# Redesigning an antibody Fv against a Paraburkholderia FCD domain-containing protein

The target is an FCD domain-containing protein from Paraburkholderia.

Target sequence: MERLFLTRSRAIEKIMVRRRVVSDALDDRHATDTDALRAELAELERMLLDVRAGRANEFVIHESVAQHCFVMPD

Starting binder, with heavy and light chains each numbered sequentially: VH: EVQLVQSGAEVKKPGASVKVSCKASGYTFTDHAMHWVRQAPGQGLEWIGGIFVGSGNTFYRRKFQGRVTMTADTSTSTVYMELSSLRSEDTAVYYCARNLDFPWNFEYWGQGTLVTVSS VL: DVQVTQSPSSLSASVGDRVTITCRSSESLLEELLELLVSWYLHKPGKAPQLLIYEASNRASGVPDRFSGSGSGTDFTLTISSLQPEDFATYYCQQDNFLDATFGQGTKVEIK

Backbone model:
């Protein structure tokens, strides 16, 4: 598991980038496993809310390698 | 002092593309995202999308997905927005805008670029 | 999908009047967080928009204290406590839903 320490802005960027990848995969006319992609999309949107609101200061992004992200204090 | 300076007005025909530039100064260019917002005549403000200039990662409103491309040149501190397959309804003033430390609170704006699409 | 509706679309008022503009979001799932996501802008013809209020109630730098924002849930209000001649403009609320920034349709404030 990779560990990343990010500013709040960089954390938001990272979640948004993953969210874009998942959203594009759902819009692909050859898409499969759409239930799993929709579940991931909902989780990423919750992460965005929680990180922006200051309710969460850590999260995990699942790509080829799991990345455990920590939001540094302001 | 933060400044965003945009390229000049453009006149285009339907089906063409336009590329508008936004040169930033007065802050660390790579620390912030840059957004684009437009206003068509007689209409309200419409957000198009943005770019995290440090990484080049983009995020576009779904309506513009496939027609818009945003890029950044860190050596000149300039963001570009290219809109393709232009239609008459794309006639608008296009603004670049920089958010605060969190997305979509647009504190700084460029002067605007009028793009006119007409036959 | 998210709709941001301003009211009224236009109004006429005299210098010194108290002016109230409202903004309603159709997004109910974000209700407890919407105050973090709501901003207000002033826009005059030929000028770039100007941020007035962010996070529902915080005045941006240089904004006079006659401008205030409030609200909770899905309903938000911009108030101008004593209208000045320079406040003739169109006002926009904006909701950030993490995927899009959505502006209301605007409220044109005409002096007198």
């Amino acid at each position: 598991m990779e560990r990343l320490f990010l500013t709040r802005s960089r954390a938001i960027e990272k979640i948004m980038v993953r969210r874009r990848v998942v959203s594009d995969a759902l819009d692909d006319r050859h898409a499969t496993d759409t239930d799993a992609l929709r579940a991931e999309l909902a989780e990423l949107e919750r992460m965005l809310l929680d990180v922006r609101a200051g309710r969460a200061n850590e999260f995990v992004i699942h790509e080829s390698v799991a990345q455990h992200c920590f939001v540094m204090p302001d | 002092e933060v400044q965003l300076v945009q390229s000049g007005a453009e006149v285009k025909k339907p089906g063409a593309s336009v590329k508008v530039s936004c040169k930033a100064s007065g802050y660390t260019f790579t620390d912030h995202a840059m957004h684009w917002v437009r206003q068509a005549p007689g209409q309200g403000l419409e957000w198009i999308g943005g770019i995290f200039v440090g990484s080049g990662n983009t995020f576009y409103r779904r309506k513009f997905q496939g027609r818009v491309t945003m890029t950044a040149d860190t050596s000149t501190s300039t963001v570009y927005m290219e809109l393709s397959s232009l239609r008459s309804e794309d006639t608008a003033v296009y603004y670049c805008a920089r958010n605060l430390d969190f997305p979509w609170n647009f504190e700084y704006w460029g002067q605007g670029t009028l793009v006119t699409v007409s036959s | 999908d998210v709709q941001v509706t301003q009211s009224p679309s236009s109004l006429s008022a005299s210098v010194g009047d108290r002016v109230t503009i409202t903004c309603r979001s159709s997004e109910s799932l974000l209700e407890e967080l919407l105050e973090l996501l709501v901003s207000w802008y002033l826009h005059k013809p030929g000028k770039a928009p100007q941020l007035l209020i962010y996070e529902a109630s915080n005045r941006a730098s240089g904004v006079p204290d006659r401008f205030s924002g409030s609200g909770s849930g899905t309903d938000f209000t911009l108030t101008i406590s004593s209208l000045q001649p320079e406040d003739f403009a169109t006002y926009y609320c904006q909701q950030d839903n993490f995927l899009d920034a959505t502006f209301g349709q605007g409220t044109k404030v005409e002096i007198k």

All structures and outcomes here are computed predictions, not laboratory measurements.

## Candidate 1

Heavy D101 has no steady target contact, while light L33 rests against target L49 and R55. Do D to F at heavy position 101 and L to F at light position 33 raise, lower or preserve binding?

Prediction: They roughly preserve it, so the starting design remains the incumbent, the best so far.

Heavy F101 only grazes target R8, and light F33 adds target A53 to the existing contacts. The extra bulk apparently buys little.

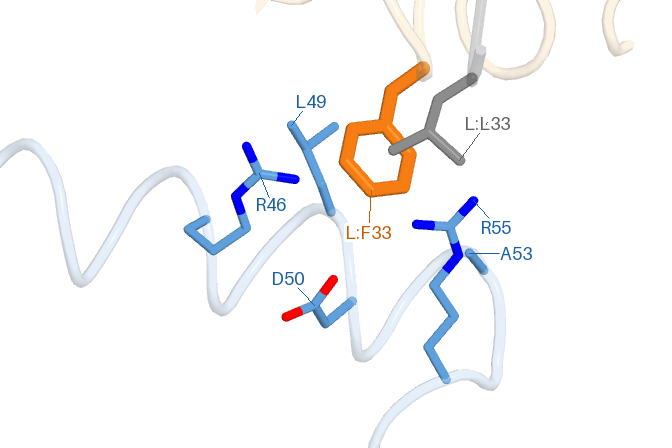
L to F at light position 33, with the old side chain gray, the new one orange, and target residues including L49, A53 and R55 blue. Each close-up shows one of several predicted models, with close polar atoms joined by dashes; only those that persist from model to model count as bonds in the text.

## Candidate 2

Heavy P103 touches target I12, and light A101 makes no lasting contact. Are P to S at heavy position 103 and A to Y at light position 101 worth making?

Prediction: Probably, yes. Binding is expected to improve, and both carry forward.

The heavy S103 backbone hydrogen-bonds to target R52, while light Y101 finds no steady partner. Heavy W104 shifts from target M16 to I12 and R52. Removing proline may let the loop resettle, though neither substitution is tested alone.

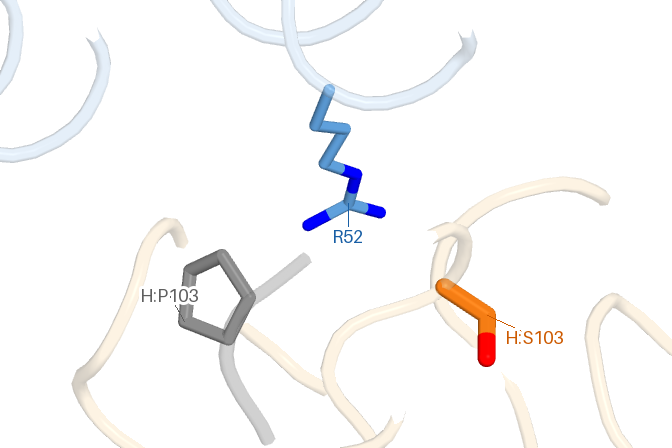
P to S at heavy position 103 near target R52, with the old binder laid onto the new pose.

## Candidate 3

Heavy F52 lies against target E13, and heavy S103 bonds to target R52. Would F to R at heavy position 52 and S to D at heavy position 103 compromise the binder's hold?

Prediction: Yes, severely. The incumbent stays.

No reliable bound arrangement emerges, so contacts cannot explain the drop. Burying new charges may be costly.

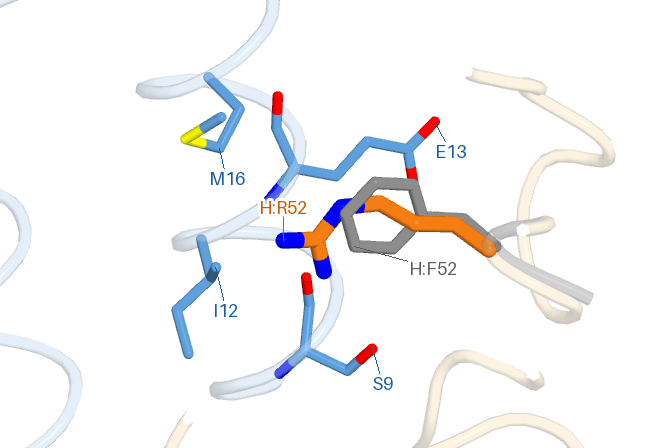
F to R at heavy position 52, laid onto the earlier design's pose near target I12, E13 and M16.

## Candidate 4

Heavy D31 skims target T7 and S9, and light L36 skims target L49, R52 and R55. How does a candidate with D to Y at heavy position 31 and L to E at light position 36 stack up against the incumbent?

Prediction: Roughly level, and neither is kept.

Heavy Y31 packs against target T7, and light E36 forms a salt bridge with target R55. These gains may barely repay the cost of displacing water.

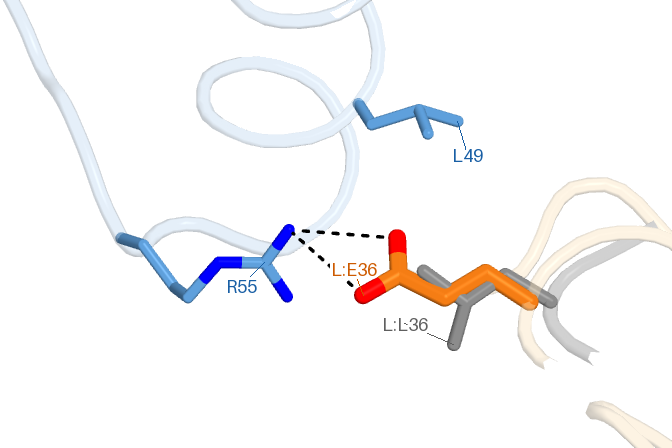
L to E at light position 36, with target L49 and R55.

## Candidate 5

Heavy N57 hydrogen-bonds to target E13, and light L99 touches target M16. Do N to T at heavy position 57 and L to D at light position 99 weaken or strengthen binding?

Prediction: They strengthen it, and both join the incumbent.

Heavy T57 keeps the bond and adds packing against target E13. Light D99 forms a salt bridge with target R19, while heavy F52, F59 and W104 close around target M16. The pair plausibly helps by matching acid to arginine and rings to methionine.

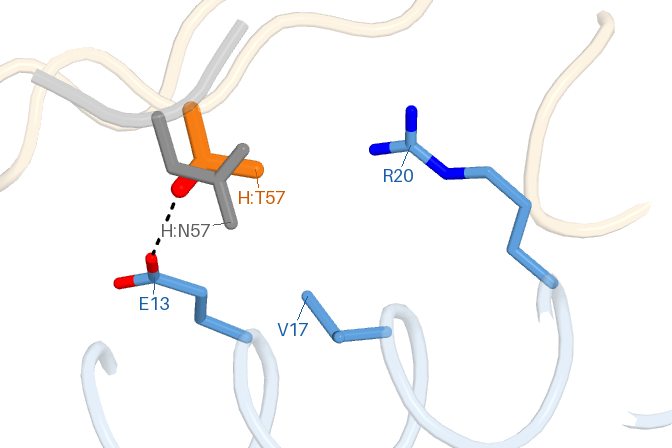
N to T at heavy position 57, with target E13, V17 and R20.

## Candidate 6

Heavy A33 lacks a steady contact, and heavy S103 now only brushes target R52. Say we engineer A to W at heavy position 33 and S to P at heavy position 103. Gain, loss or no real change?

Prediction: No real change, so the incumbent stays.

Heavy W33 reaches target E13 and M16, but heavy F52 and W104 let go of that methionine, and heavy P103 holds nothing steadily. This looks like an even trade.

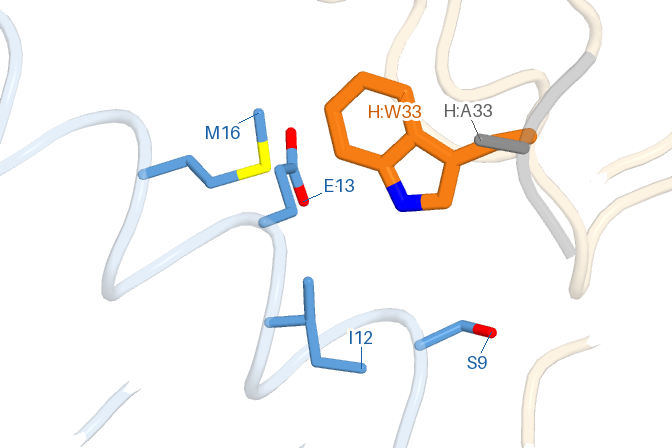
A to W at heavy position 33, with target E13 and M16.

## Candidate 7

Heavy F52 covers target I12, E13 and M16. Does F to L at heavy position 52 raise, lower or preserve binding?

Prediction: It lowers it, and phenylalanine stays.

Leucine keeps target I12 and E13 but misses M16, as heavy W104 now does too. Heavy S55 also loses its hydrogen bond to target E13. The broader ring probably helps organize this patch.

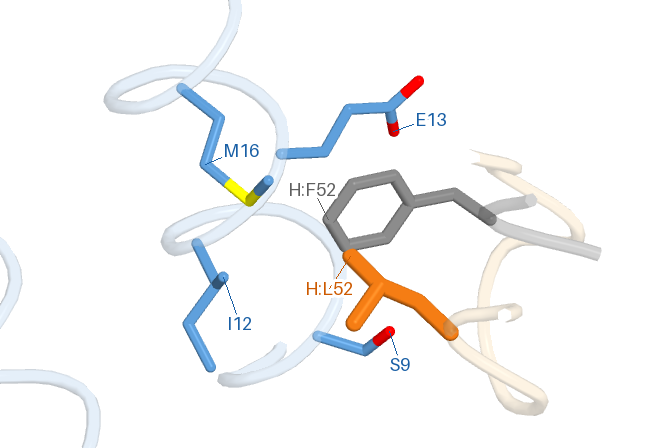
F to L at heavy position 52, with target I12, E13 and M16.

## Candidate 8

Light Y101 just grazes target R52. Is Y to I at light position 101 worth making?

Prediction: Probably, yes. A gain is expected, and isoleucine carries forward.

Light I101 has no steady target contact, so any benefit seems indirect. Heavy F102 gains target I12, and light D99 adds a salt bridge to target R20. A smaller, branched side chain may seat the neighboring loops better.

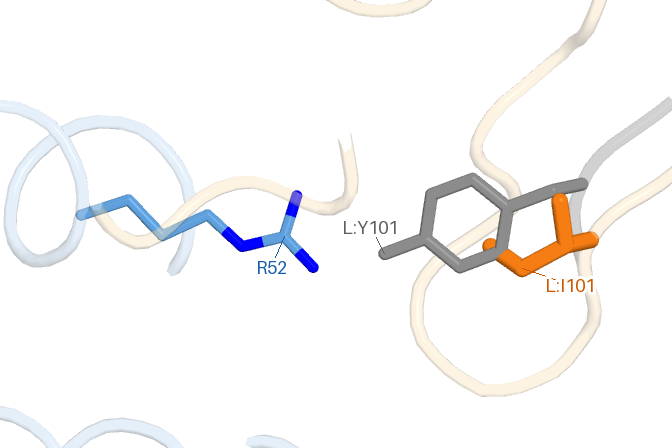
Y to I at light position 101, with target R52.

## Candidate 9

Heavy F59 touches target M16, and heavy W104 spans target I12, M16 and R52. Would F to E at heavy position 59 and W to Y at heavy position 104 compromise the hold?

Prediction: Yes, badly. Both are dropped.

Heavy E59 pairs with target R20, but heavy Y104 retains only target R52. A new salt bridge apparently cannot replace the lost nonpolar packing, though each substitution's share is unclear.

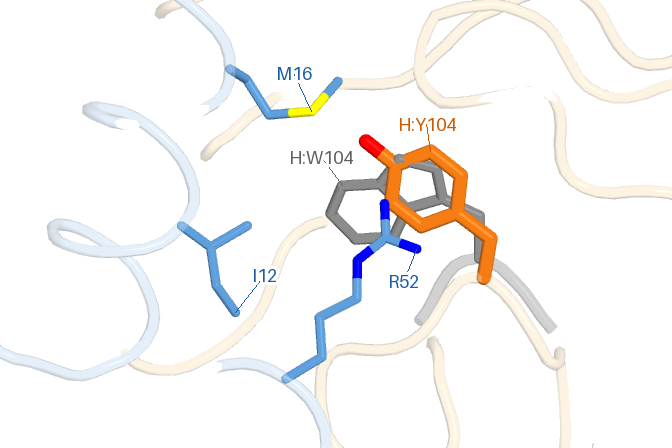
W to Y at heavy position 104, with target I12, M16 and R52.

## Candidate 10

Light E32 forms a salt bridge with target R46, and light F98 nestles among target R19, E45, L48 and L49. How does a candidate with E to Q at light position 32 and F to V at light position 98 compare with the incumbent?

Prediction: Far behind, and it is set aside.

Light Q32 loses the bridge, light V98 reaches only target R19 and L48, and light D99 releases target R20. Valine may be too small for this site, but the two effects are mixed here.

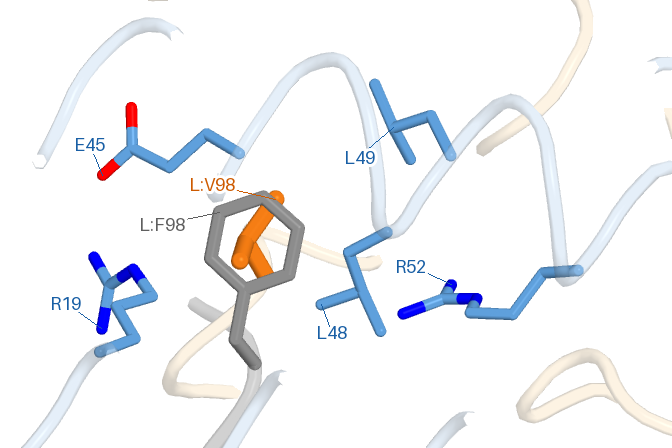
F to V at light position 98, with target R19, E45, L48 and L49.

## Candidate 11

Light D96 makes a salt bridge with target R52. Does D to I at light position 96 weaken or strengthen binding?

Prediction: It weakens it sharply, so aspartate stays.

Isoleucine scarcely reaches target R52, and the bridge from light D99 to target R20 also goes. Flanked by binder rings, target R52 probably needs a negative partner to offset its charge.

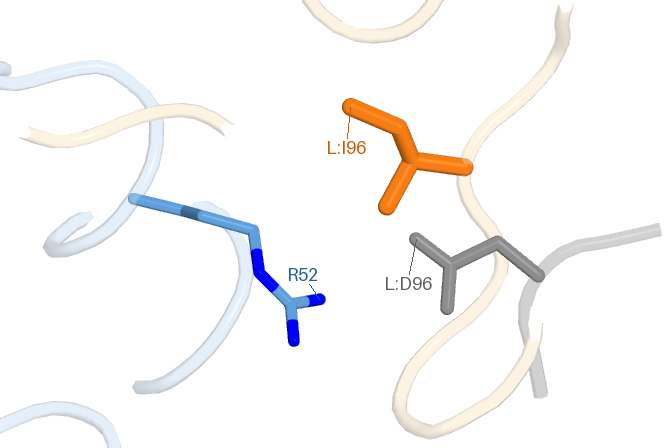
D to I at light position 96, with target R52.

## Candidate 12

Light E32 pairs with target R46. Say we introduce E to S at light position 32. Gain, loss or no real change?

Prediction: No real change, and the incumbent remains.

Serine makes no steady contact, so this salt bridge seems dispensable. That points to light V98 as the likelier problem in candidate 10.

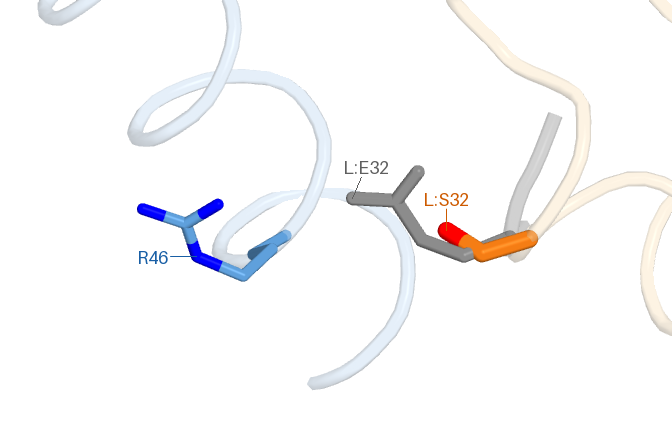
E to S at light position 32, with target R46.

## Candidate 13

Heavy T57 bonds to and packs against target E13, while light D99 bridges target R19 and R20. Do T to N at heavy position 57 and D to L at light position 99 raise, lower or preserve binding?

Prediction: They lower it greatly, and neither reversion is kept.

Heavy N57 retains only the hydrogen bond, and light L99 swaps its salt bridges for target M16. Lost charge pairing is a plausible cause, though both substitutions may contribute.

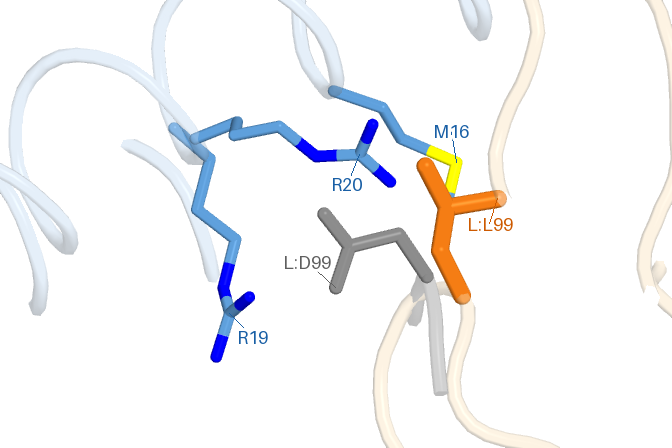
D to L at light position 99, with target M16, R19 and R20.

## Candidate 14

Heavy F102 lies against target R8, I12 and R52, and light E32 pairs with target R46. Are F to M at heavy position 102 and E to H at light position 32 worth making?

Prediction: Probably not. Binding is expected to fall steeply, so the incumbent stays.

Heavy M102 keeps those neighbors and adds target S9, while light H32 disengages and light D99 loses target R20. Since serine is tolerated at light position 32, suspicion falls on the missing ring, though the contacts leave this unsettled.

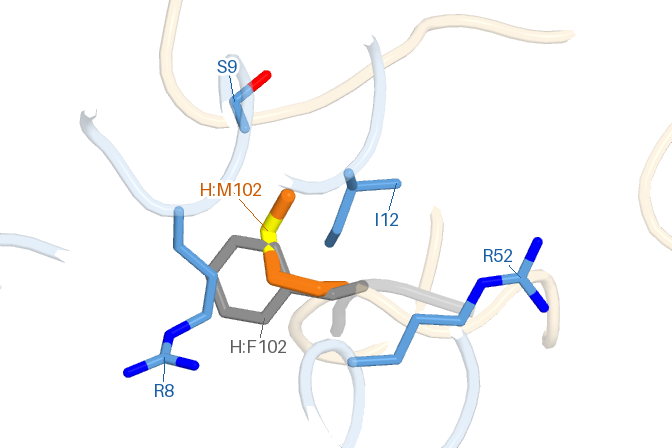
F to M at heavy position 102, with target R8, S9, I12 and R52.

## Candidate 15

Heavy F59 rests on target M16. Would F to M at heavy position 59 compromise the hold?

Prediction: Yes, likely, so phenylalanine is retained.

Heavy M59 still touches target M16, and light L30 loses target E45, which explains little. A flat, rigid ring may suit this spot better than a flexible chain.

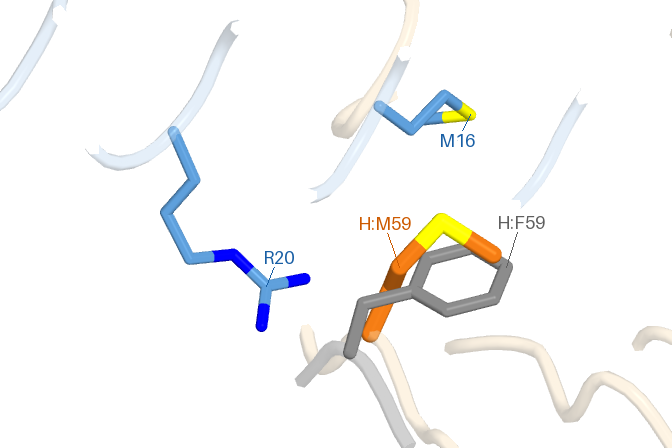
F to M at heavy position 59, with target M16 and R20.

## Candidate 16

Heavy T57 engages target E13, and heavy S103 brushes target R52. Where do T to N at heavy position 57 and S to M at heavy position 103 leave the candidate relative to the incumbent?

Prediction: Far behind it, and both are discarded.

Heavy N57 keeps the bond and packing, and heavy M103 presses against target L49 and R52, so the contacts do not explain the fall. Candidate 13 shares this asparagine, hinting that threonine matters.

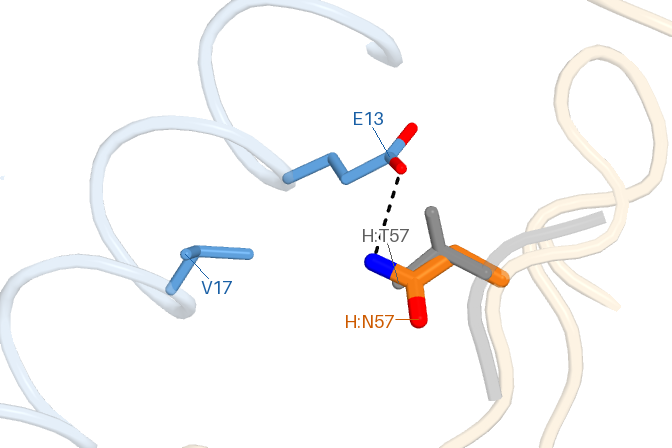
T to N at heavy position 57, with target E13 and V17.

## Candidate 17

Heavy F102 contacts target R8, I12 and R52. Does F to Q at heavy position 102 weaken or strengthen binding?

Prediction: It weakens it, and the incumbent stands.

Glutamine touches target R52 and A53 and hydrogen-bonds to the target G54 backbone, but leaves target R8 and I12. The polar bond apparently falls short of the ring's packing.

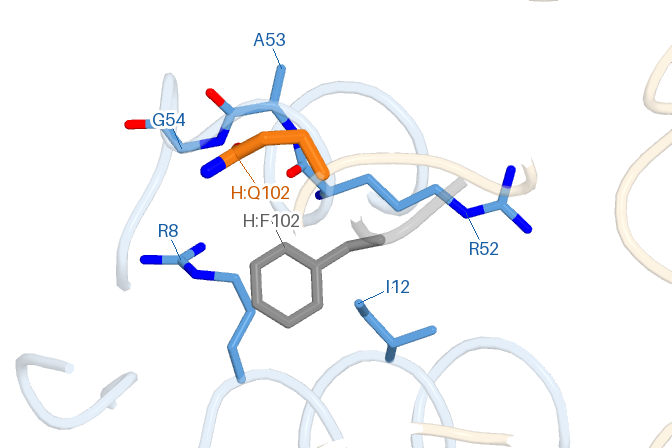
F to Q at heavy position 102, with target R8, I12, R52 and G54.

## What the predictions favor

The best design is candidate 8, predicted to bind far better than the start. It carries N to T at heavy position 57, P to S at heavy position 103, L to D at light position 99 and A to I at light position 101.

Final sequence: VH: EVQLVQSGAEVKKPGASVKVSCKASGYTFTDHAMHWVRQAPGQGLEWIGGIFVGSGTTFYRRKFQGRVTMTADTSTSTVYMELSSLRSEDTAVYYCARNLDFSWNFEYWGQGTLVTVSS VL: DVQVTQSPSSLSASVGDRVTITCRSSESLLEELLELLVSWYLHKPGKAPQLLIYEASNRASGVPDRFSGSGSGTDFTLTISSLQPEDFATYYCQQDNFDDITFGQGTKVEIK

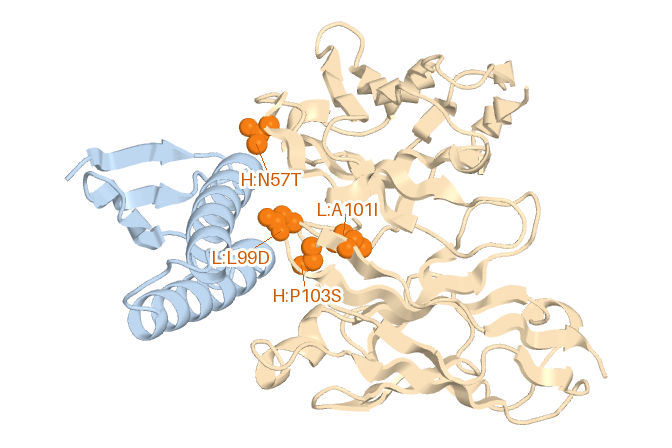
The final complex, with the target pale blue, the binder pale orange and side chains that differ from the start as orange spheres.

The predictions favor aromatic rings against the target's helices: heavy F52, F59, F102 and W104 around target I12 and M16, and light F98 against target L48 and L49. Single substitutions support the first three, while the evidence for heavy W104 and light F98 comes from pairs.

They also favor acids facing particular arginines, with light D96 at target R52 and probably light D99 at target R19 and R20. The bridge to target R46 appears optional. Small polar side chains, heavy S55 and T57, hydrogen-bond to target E13, and isoleucine at light position 101 seems to help indirectly.

Avoid shrinking those rings, replacing them with flexible or polar chains, or removing the two aspartates. In these models, extra contacts elsewhere do not make up for such losses.